Researcher: The site has a tyrosine in one of its loops, near another loop rich in methionine. The target is a DUF4358 domain-containing protein from Bacillota, possibly just one domain of it, and the binder is an 89-residue minibinder.

Target: MLKAVEQPKLMEMGADQFKESYGIDTSLLSEYTVRMPLMNVKTNEIAIFKVKDAKKIDTVKKGIVKRAEAVQKQFETYLPDQYENAKNYKIVVKGNYVLFLISESASDLEKAFTAAFDKK

Starting design: PSPRIRRYLEALIRLYYRFDDPEVRELARRFERAVREGRSMYEIALGLRKAIQAAMELITRTGKREYRRIGREIRRKHLELAAQVEREQ

Predicted structure:
């Protein structure tokens, strides 16, 4: 079970915005959730993807990397502290799940996620 | 949106129209329409995201000093808007 970690308020990304932002074919996914800030003055983003076929995990990771690079490009000259946050993103794979984190607390979130999976 | 939030949104609309670029101006029109029609803050924020992205790409592509100045003003107003939205939550 993941423990709560302090974050800015985040909201769920809608399907149309997901398609535009990530470009991942949703037929590859059993389910997904992406949470992002309402006001685009923070780069905090938390996404969990359950991939149907383990052989497609690398394809999903490539889409995530493209999203991370797009965020970095947008913020590089706009809000440099947020750009630095986005540069330090993490991608974590456990089983058929892929976790994507942009957060000042990414290490803590990764530990909580990993611990929940290891206890199963 | 509240009257205070509307003031920030109107200021942003005016700033976007200072760019001489068809894509930025089209996205500004869509953002303005969402604001004036009283759509949800989620829909307004999505429109703002798209307008900012296009403006920042234009600034990077052209390197024009005037556009960079407009971009800094947009950033300032965007931060003020975000703070006001947070206070009203």
């Amino acid at each position: 079970m993941l423990k709560a970690v302090e974050q800015p308020k985040l909201m769920e990304m809608g399907a149309d915005q997901f398609k535009e932002s990530y470009g991942i074919d949703t037929s590859l996914l059993s389910e997904y959730t992406v949470r992002m800030p309402l006001m685009n003055v923070k780069t905090n983003e938390i996404a969990i993807f359950k991939v149907k076929d383990a052989k497609k995990i690398d394809t999903v990771k490539k889409g995530i990397v493209k999203r991370a690079e797009a965020v970095q490009k947008q913020f590089e000259t706009y809000l440099p502290d947020q750009y630095e946050n986005a540069k330090n993103y993490k991608i974590v794979v456990k089983g058929n799940y892929v976790l994507f984190l942009i957060s000042e607390s990414a290490s803590d979130l990764e530990k909580a996620f990993t611990a929940a999976f290891d206890k199963k | 949106p509240s009257p205070r939030i509307r003031r920030y949104l109107e200021a942003l609309i005016r700033l976007y129209y200072r760019f001489d670029d068809p894509e930025v101006r089209e996205l500004a029109r869509r953002f303005e329409r969402a604001v004036r029609e009283g759509r949800s803050m989620y829909e307004i924020a999505l429109g703002l995201r798209k307008a900012i992205q296009a403006a920042m790409e234009l600034i990077t592509r052209t390197g024009k000093r005037e556009y960079r100045r407009i971009g800094r003003e947009i950033r300032r107003k965007h931060l003020e808007l975000a703070a006001q939205v947070e206070r009203e939550q």

Modeller: The binder meets that site with its third and fourth helices. All structures here are computed, and each verdict on binding comes from scoring a modelled interface rather than from measurement.

Researcher: What happens with valine in place of the binder's Ile52?

Modeller: Predicted binding is stronger, and this variant becomes the working design. Both side chains rest against the target's Tyr78 from the third helix. Valine is one carbon smaller and may fit the ring more comfortably, though the contacts show no difference.

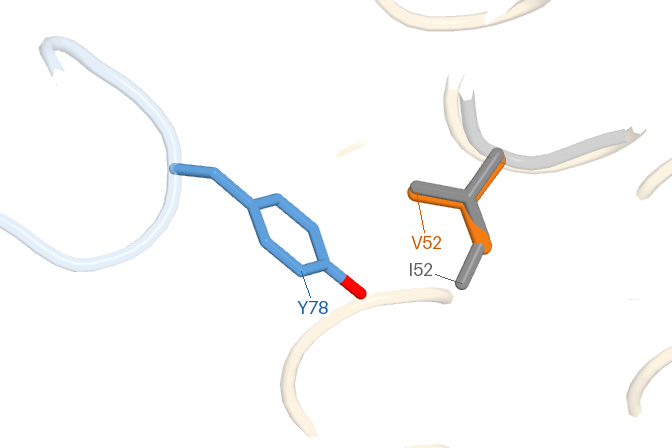
Valine in place of Ile52 beside the target's Tyr78, with the old side chain gray, the new one orange and target residues blue. In every panel, a dashed line is a polar contact in that particular model; only those that persist from model to model count as bonds in the text.

Researcher: And leucine in place of Tyr42, on the same helix?

Modeller: It ranks lower than the working design. Tyrosine hydrogen-bonds to the target's Gly14 backbone. Leucine touches the target's Met11 and Leu38 but has no polar group for that bond, which probably matters. The binder's Leu46 also loses the target's Gln17.

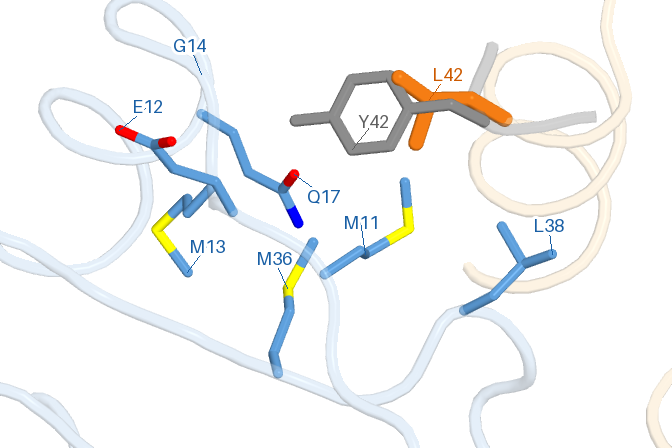
Leucine in place of Tyr42, with the target's Met11, Gly14 and Leu38.

Researcher: What about glutamine in place of Leu46, with arginine in place of the binder's Leu79?

Modeller: The pair comes out behind in the prediction. Gln46 trades packing against the target's Gln17 for a hydrogen bond. Arg79, on the fourth helix, still meets the target's Val41 and Leu79, but brings charge to a greasy patch. The binder's Arg49 also loses the target's Met36 and Pro37. Either substitution could be responsible.

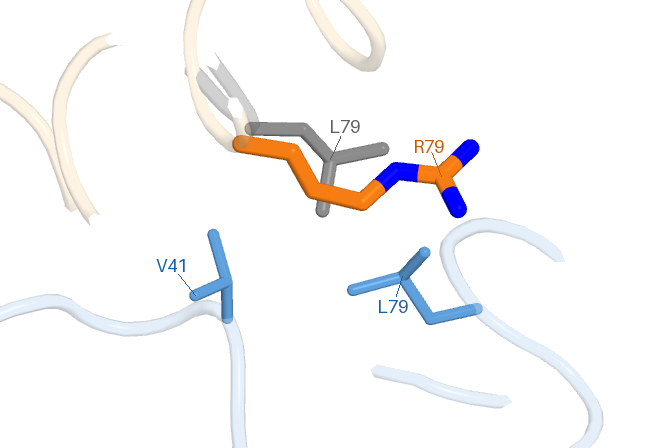
Arginine in place of the binder's Leu79, with the target's Val41 and Leu79.

Researcher: How does alanine in place of the binder's Met41 fare?

Modeller: It scores below the working design. The methionine, on the third helix, only grazes the target's Leu38 and Met39. Alanine settles against Leu38, and the binder's Gln89 gains a hydrogen bond to the target's Lys9, so the contacts don't explain the drop.

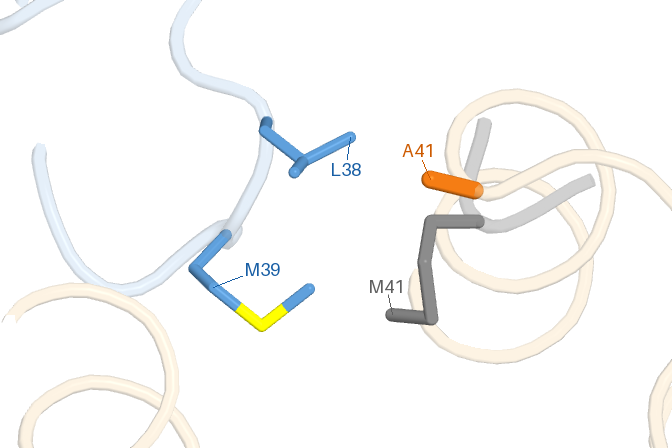
Alanine in place of Met41, with the target's Leu38 and Met39.

Researcher: Suppose the fourth helix has methionine in place of Ile74 and tyrosine in place of Leu81.

Modeller: Predicted binding is far weaker. Either residue at 74 just brushes the target's Tyr78, and Tyr81 lies against the target's Met39 as leucine does. The binder's Arg75 even gains a hydrogen bond to the target's Thr77 backbone. The ring may be too bulky, but the two effects can't be separated.

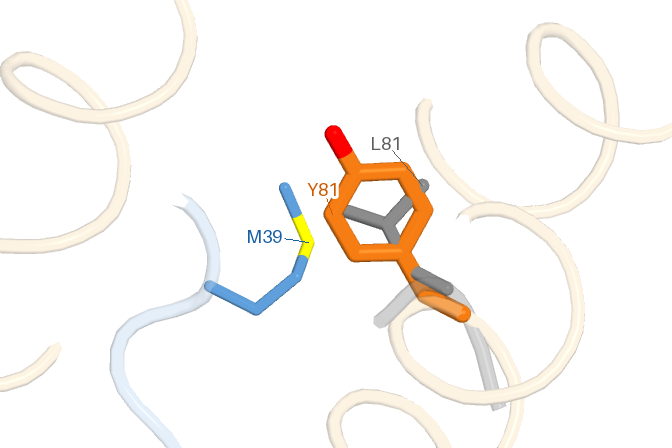
Tyrosine in place of Leu81, beside the target's Met39.

Researcher: What does aspartate in place of Arg49 do?

Modeller: It ranks higher and is carried forward. From the third helix, arginine touches the target's Met36 and hydrogen-bonds to its Asn40 and Pro37 backbone, but sits near the target's Arg67, another positive charge. Aspartate hydrogen-bonds to the target's Asn40 and Gln74, and the binder's Gln53 now meets Gln74 too. Relief from repulsion plausibly helps outweigh the lost contacts, which include the binder's His78 with Asn40.

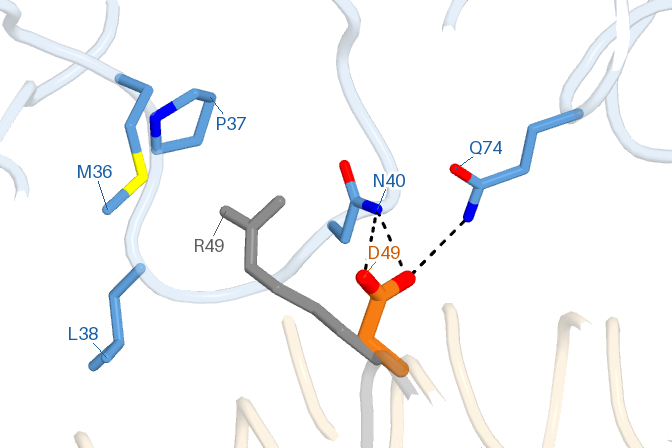
Aspartate in place of Arg49, with the target's Met36, Pro37, Asn40 and Gln74.

Researcher: And phenylalanine in place of Tyr16, together with arginine in place of Glu66?

Modeller: This variant comes out ahead in the prediction, so both join the working design. The positions lie on the binder's first and fourth helices, and neither holds a steady contact with the target before or after. Any effect is presumably indirect, and neither can be credited alone.

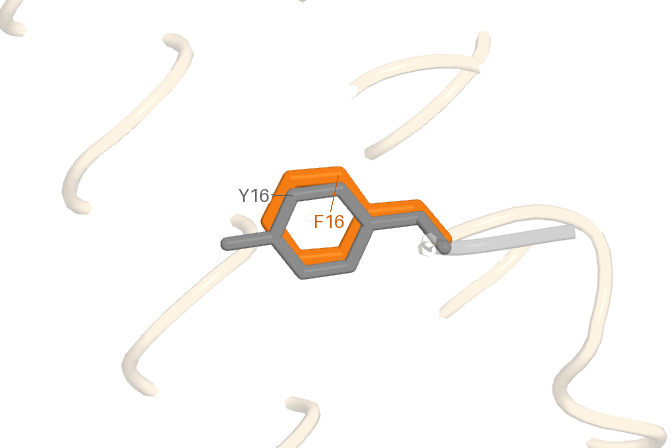
Phenylalanine in place of Tyr16, with no target residue near enough to draw.

Researcher: What about histidine in place of both Tyr42 and Gln53?

Modeller: That scores below the working design. Tyr42 now touches the target's Met11 and Met36 and hydrogen-bonds to its Gln17 and Gly14 backbone. His42 exchanges all that for contact with the target's Leu38, while His53 hardly reaches the target's Gln74. Both losses may contribute.

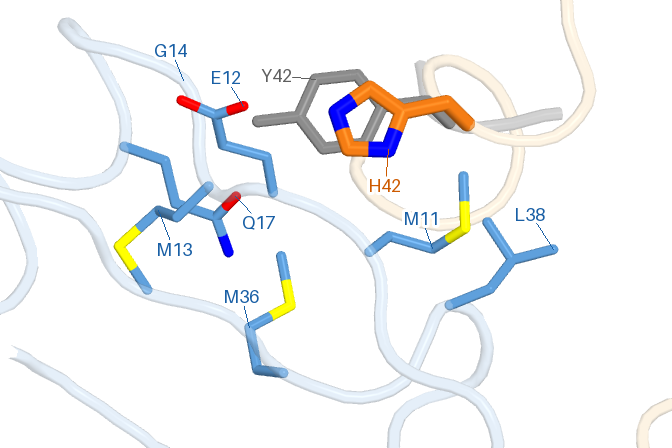
Histidine in place of Tyr42, with the target's Met11, Gly14, Gln17, Met36 and Leu38.

Researcher: How does asparagine in place of Asp49 compare?

Modeller: Predicted binding is weaker. Asparagine keeps the hydrogen bonds to the target's Asn40 and Gln74, although the binder's Gln53 slips off Gln74. With the shape nearly unchanged, this suggests that the negative charge itself is useful, perhaps because the target's Arg67 is nearby.

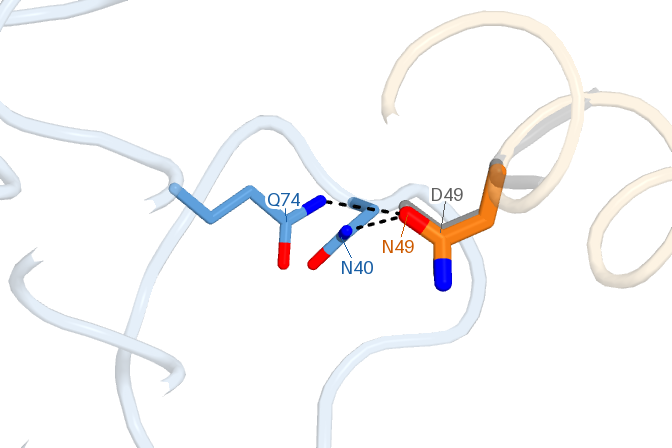
Asparagine in place of Asp49, with the target's Asn40 and Gln74.

Researcher: And leucine in place of Tyr42 combined with asparagine in place of Asp49?

Modeller: The combination ranks lower, as each substitution does separately. Leu42 touches the target's Met11 and Leu38 without tyrosine's hydrogen bonds. Asn49 still leans on the target's Asn40 but here bonds to neither it nor Gln74, so both positions lose their polar links.

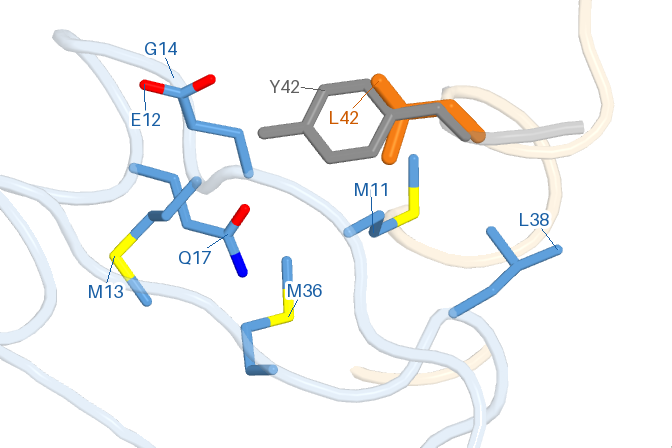
Leucine in place of Tyr42, with the target's Met11, Gly14, Gln17 and Leu38.

Researcher: What comes of phenylalanine in place of Leu46 and proline in place of Asp49?

Modeller: They come out far behind in the prediction. Phe46 keeps leucine's contact with the target's Gln17. Pro49 touches the target's Asn40 but loses aspartate's hydrogen bonds, and proline tends to distort helices. That might explain why the binder's Tyr42 and Gln53 leave the target's Met11 and Gln74, though phenylalanine could share the blame.

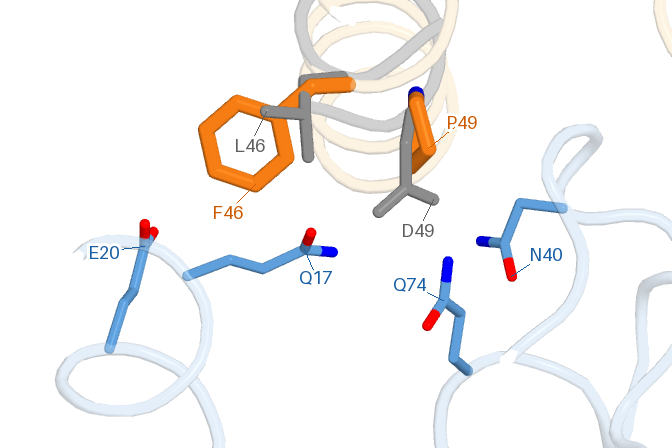
Proline in place of Asp49 and phenylalanine in place of Leu46, with the target's Gln17, Glu20, Asn40 and Gln74.

Researcher: What about threonine in place of Ala45, on the third helix?

Modeller: It scores below the working design. Alanine sits against the target's Leu38. Threonine keeps that contact and adds a hydrogen bond to the Leu38 backbone and contact with the target's Met39. Despite those gains, a larger, polar side chain may fit poorly against this loop.

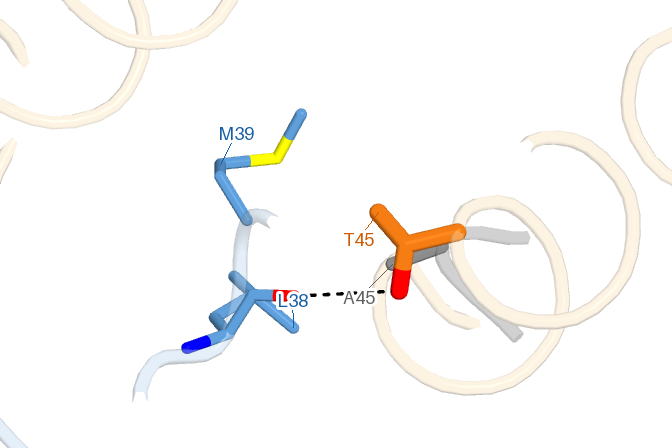
Threonine in place of Ala45, with the target's Leu38 and Met39.

Researcher: And aspartate in place of Ala45?

Modeller: Predicted binding is much weaker. Aspartate leaves the target's Leu38 for Met39 and a hydrogen bond to the Asn40 backbone. New contacts elsewhere, such as the binder's Gln89 with Leu38, suggest a shifted pose. Burying charge among hydrophobic side chains is probably costly, so the same residue can suit position 49 and fit badly one turn away.

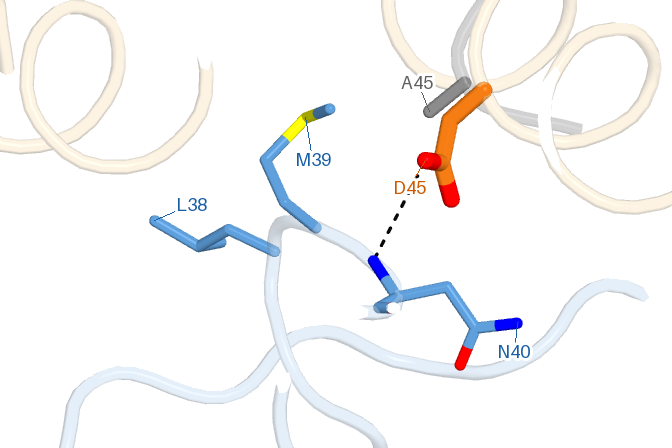
Aspartate in place of Ala45, with the target's Leu38, Met39 and Asn40.

Researcher: How does lysine in place of the binder's Leu79 do?

Modeller: It ranks lower. Leucine covers the target's Val41 and Leu79, whereas lysine reaches only the latter. As with the arginine variant, a charged side chain seems a poor match for this nonpolar surface.

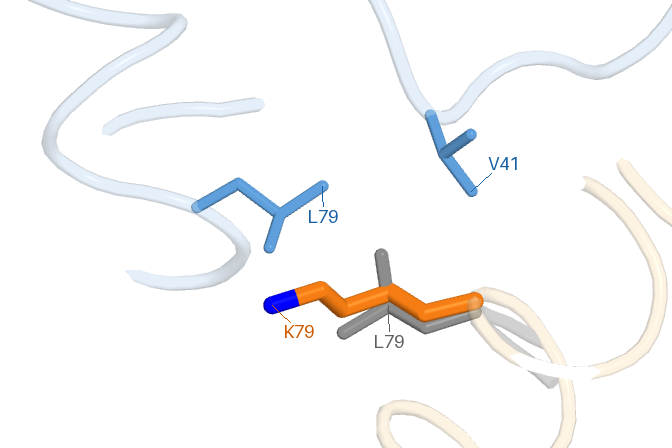
Lysine in place of the binder's Leu79, with the target's Val41 and Leu79.

Researcher: And asparagine in place of Leu81?

Modeller: It scores far below the working design. Leucine nestles against the target's Met39, but this variant can't be placed on the target reliably, so its contacts are unknown. Considering the tyrosine variant too, a medium-sized nonpolar side chain seems to suit this spot.

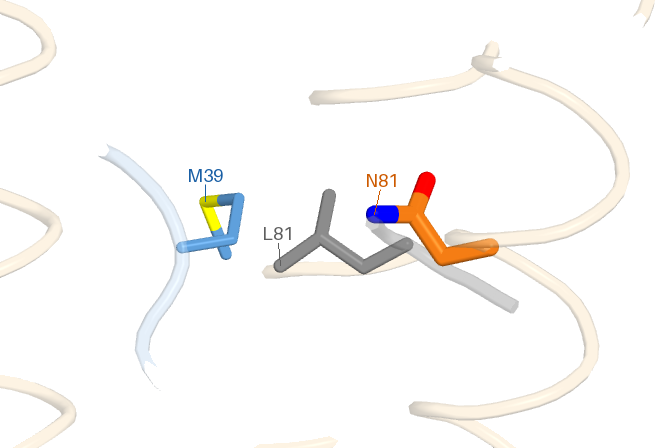
Asparagine in place of Leu81, laid onto the earlier design's pose beside the target's Met39.

Researcher: What about methionine in place of both Leu48 and Arg75?

Modeller: Predicted binding is far weaker. Met48, on the third helix, makes fuller contact with the target's Met39 than leucine does. Met75 still touches the target's Tyr78 but loses arginine's hydrogen bond to that backbone and its contact with the target's Leu79. Those losses are a plausible cause, though neither substitution appears alone.

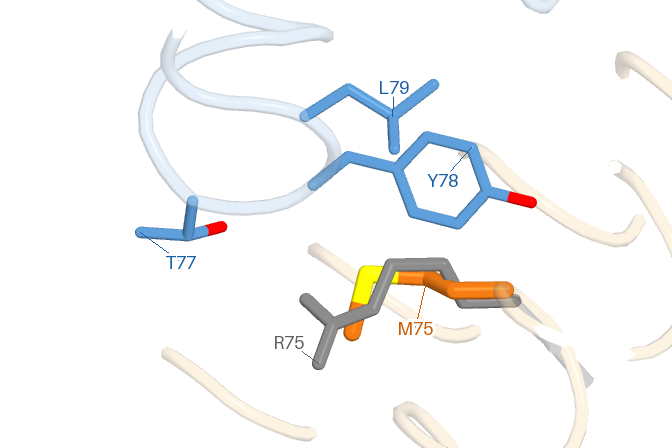
Methionine in place of Arg75, with the target's Thr77, Tyr78 and Leu79.

Researcher: Which design is best overall?

Modeller: The one carrying Phe16, Val52, Asp49 and Arg66. It ranks far higher than the start, with a confidently predicted interface.

Final design: PSPRIRRYLEALIRLFYRFDDPEVRELARRFERAVREGRSMYEIALGLDKAVQAAMELITRTGKRRYRRIGREIRRKHLELAAQVEREQ

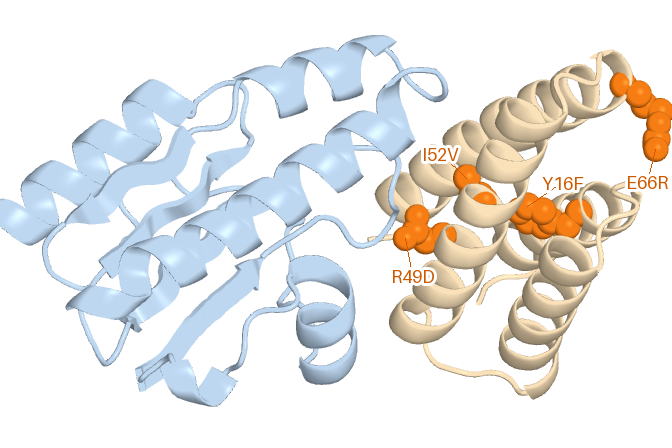
The final complex, target pale blue and binder pale orange, with side chains that differ from the start as orange spheres.

Researcher: So what does this target want from a binder?

Modeller: The predictions favor nonpolar side chains of modest size against its loops: alanine at 45 for the target's Leu38, valine at 52 for its Tyr78, leucine at 79 for its Val41 and Leu79, and leucine at 81 for its Met39. For polar links, they favor tyrosine at 42, reaching the target's Gly14 and Gln17, aspartate at 49 for its Asn40 and Gln74, and probably arginine at 75 for its Tyr78 backbone. The model also shows salt bridges from the binder's Lys50 and Glu86 to the target's Glu20 and Lys9, though no variant probes them.

The predictions argue against charge at 45 or 79, a polar residue at 81, replacing Tyr42, and a positive or neutral residue at 49. An added hydrogen bond doesn't ensure stronger predicted binding when the side chain's size or polarity is at odds with its surroundings.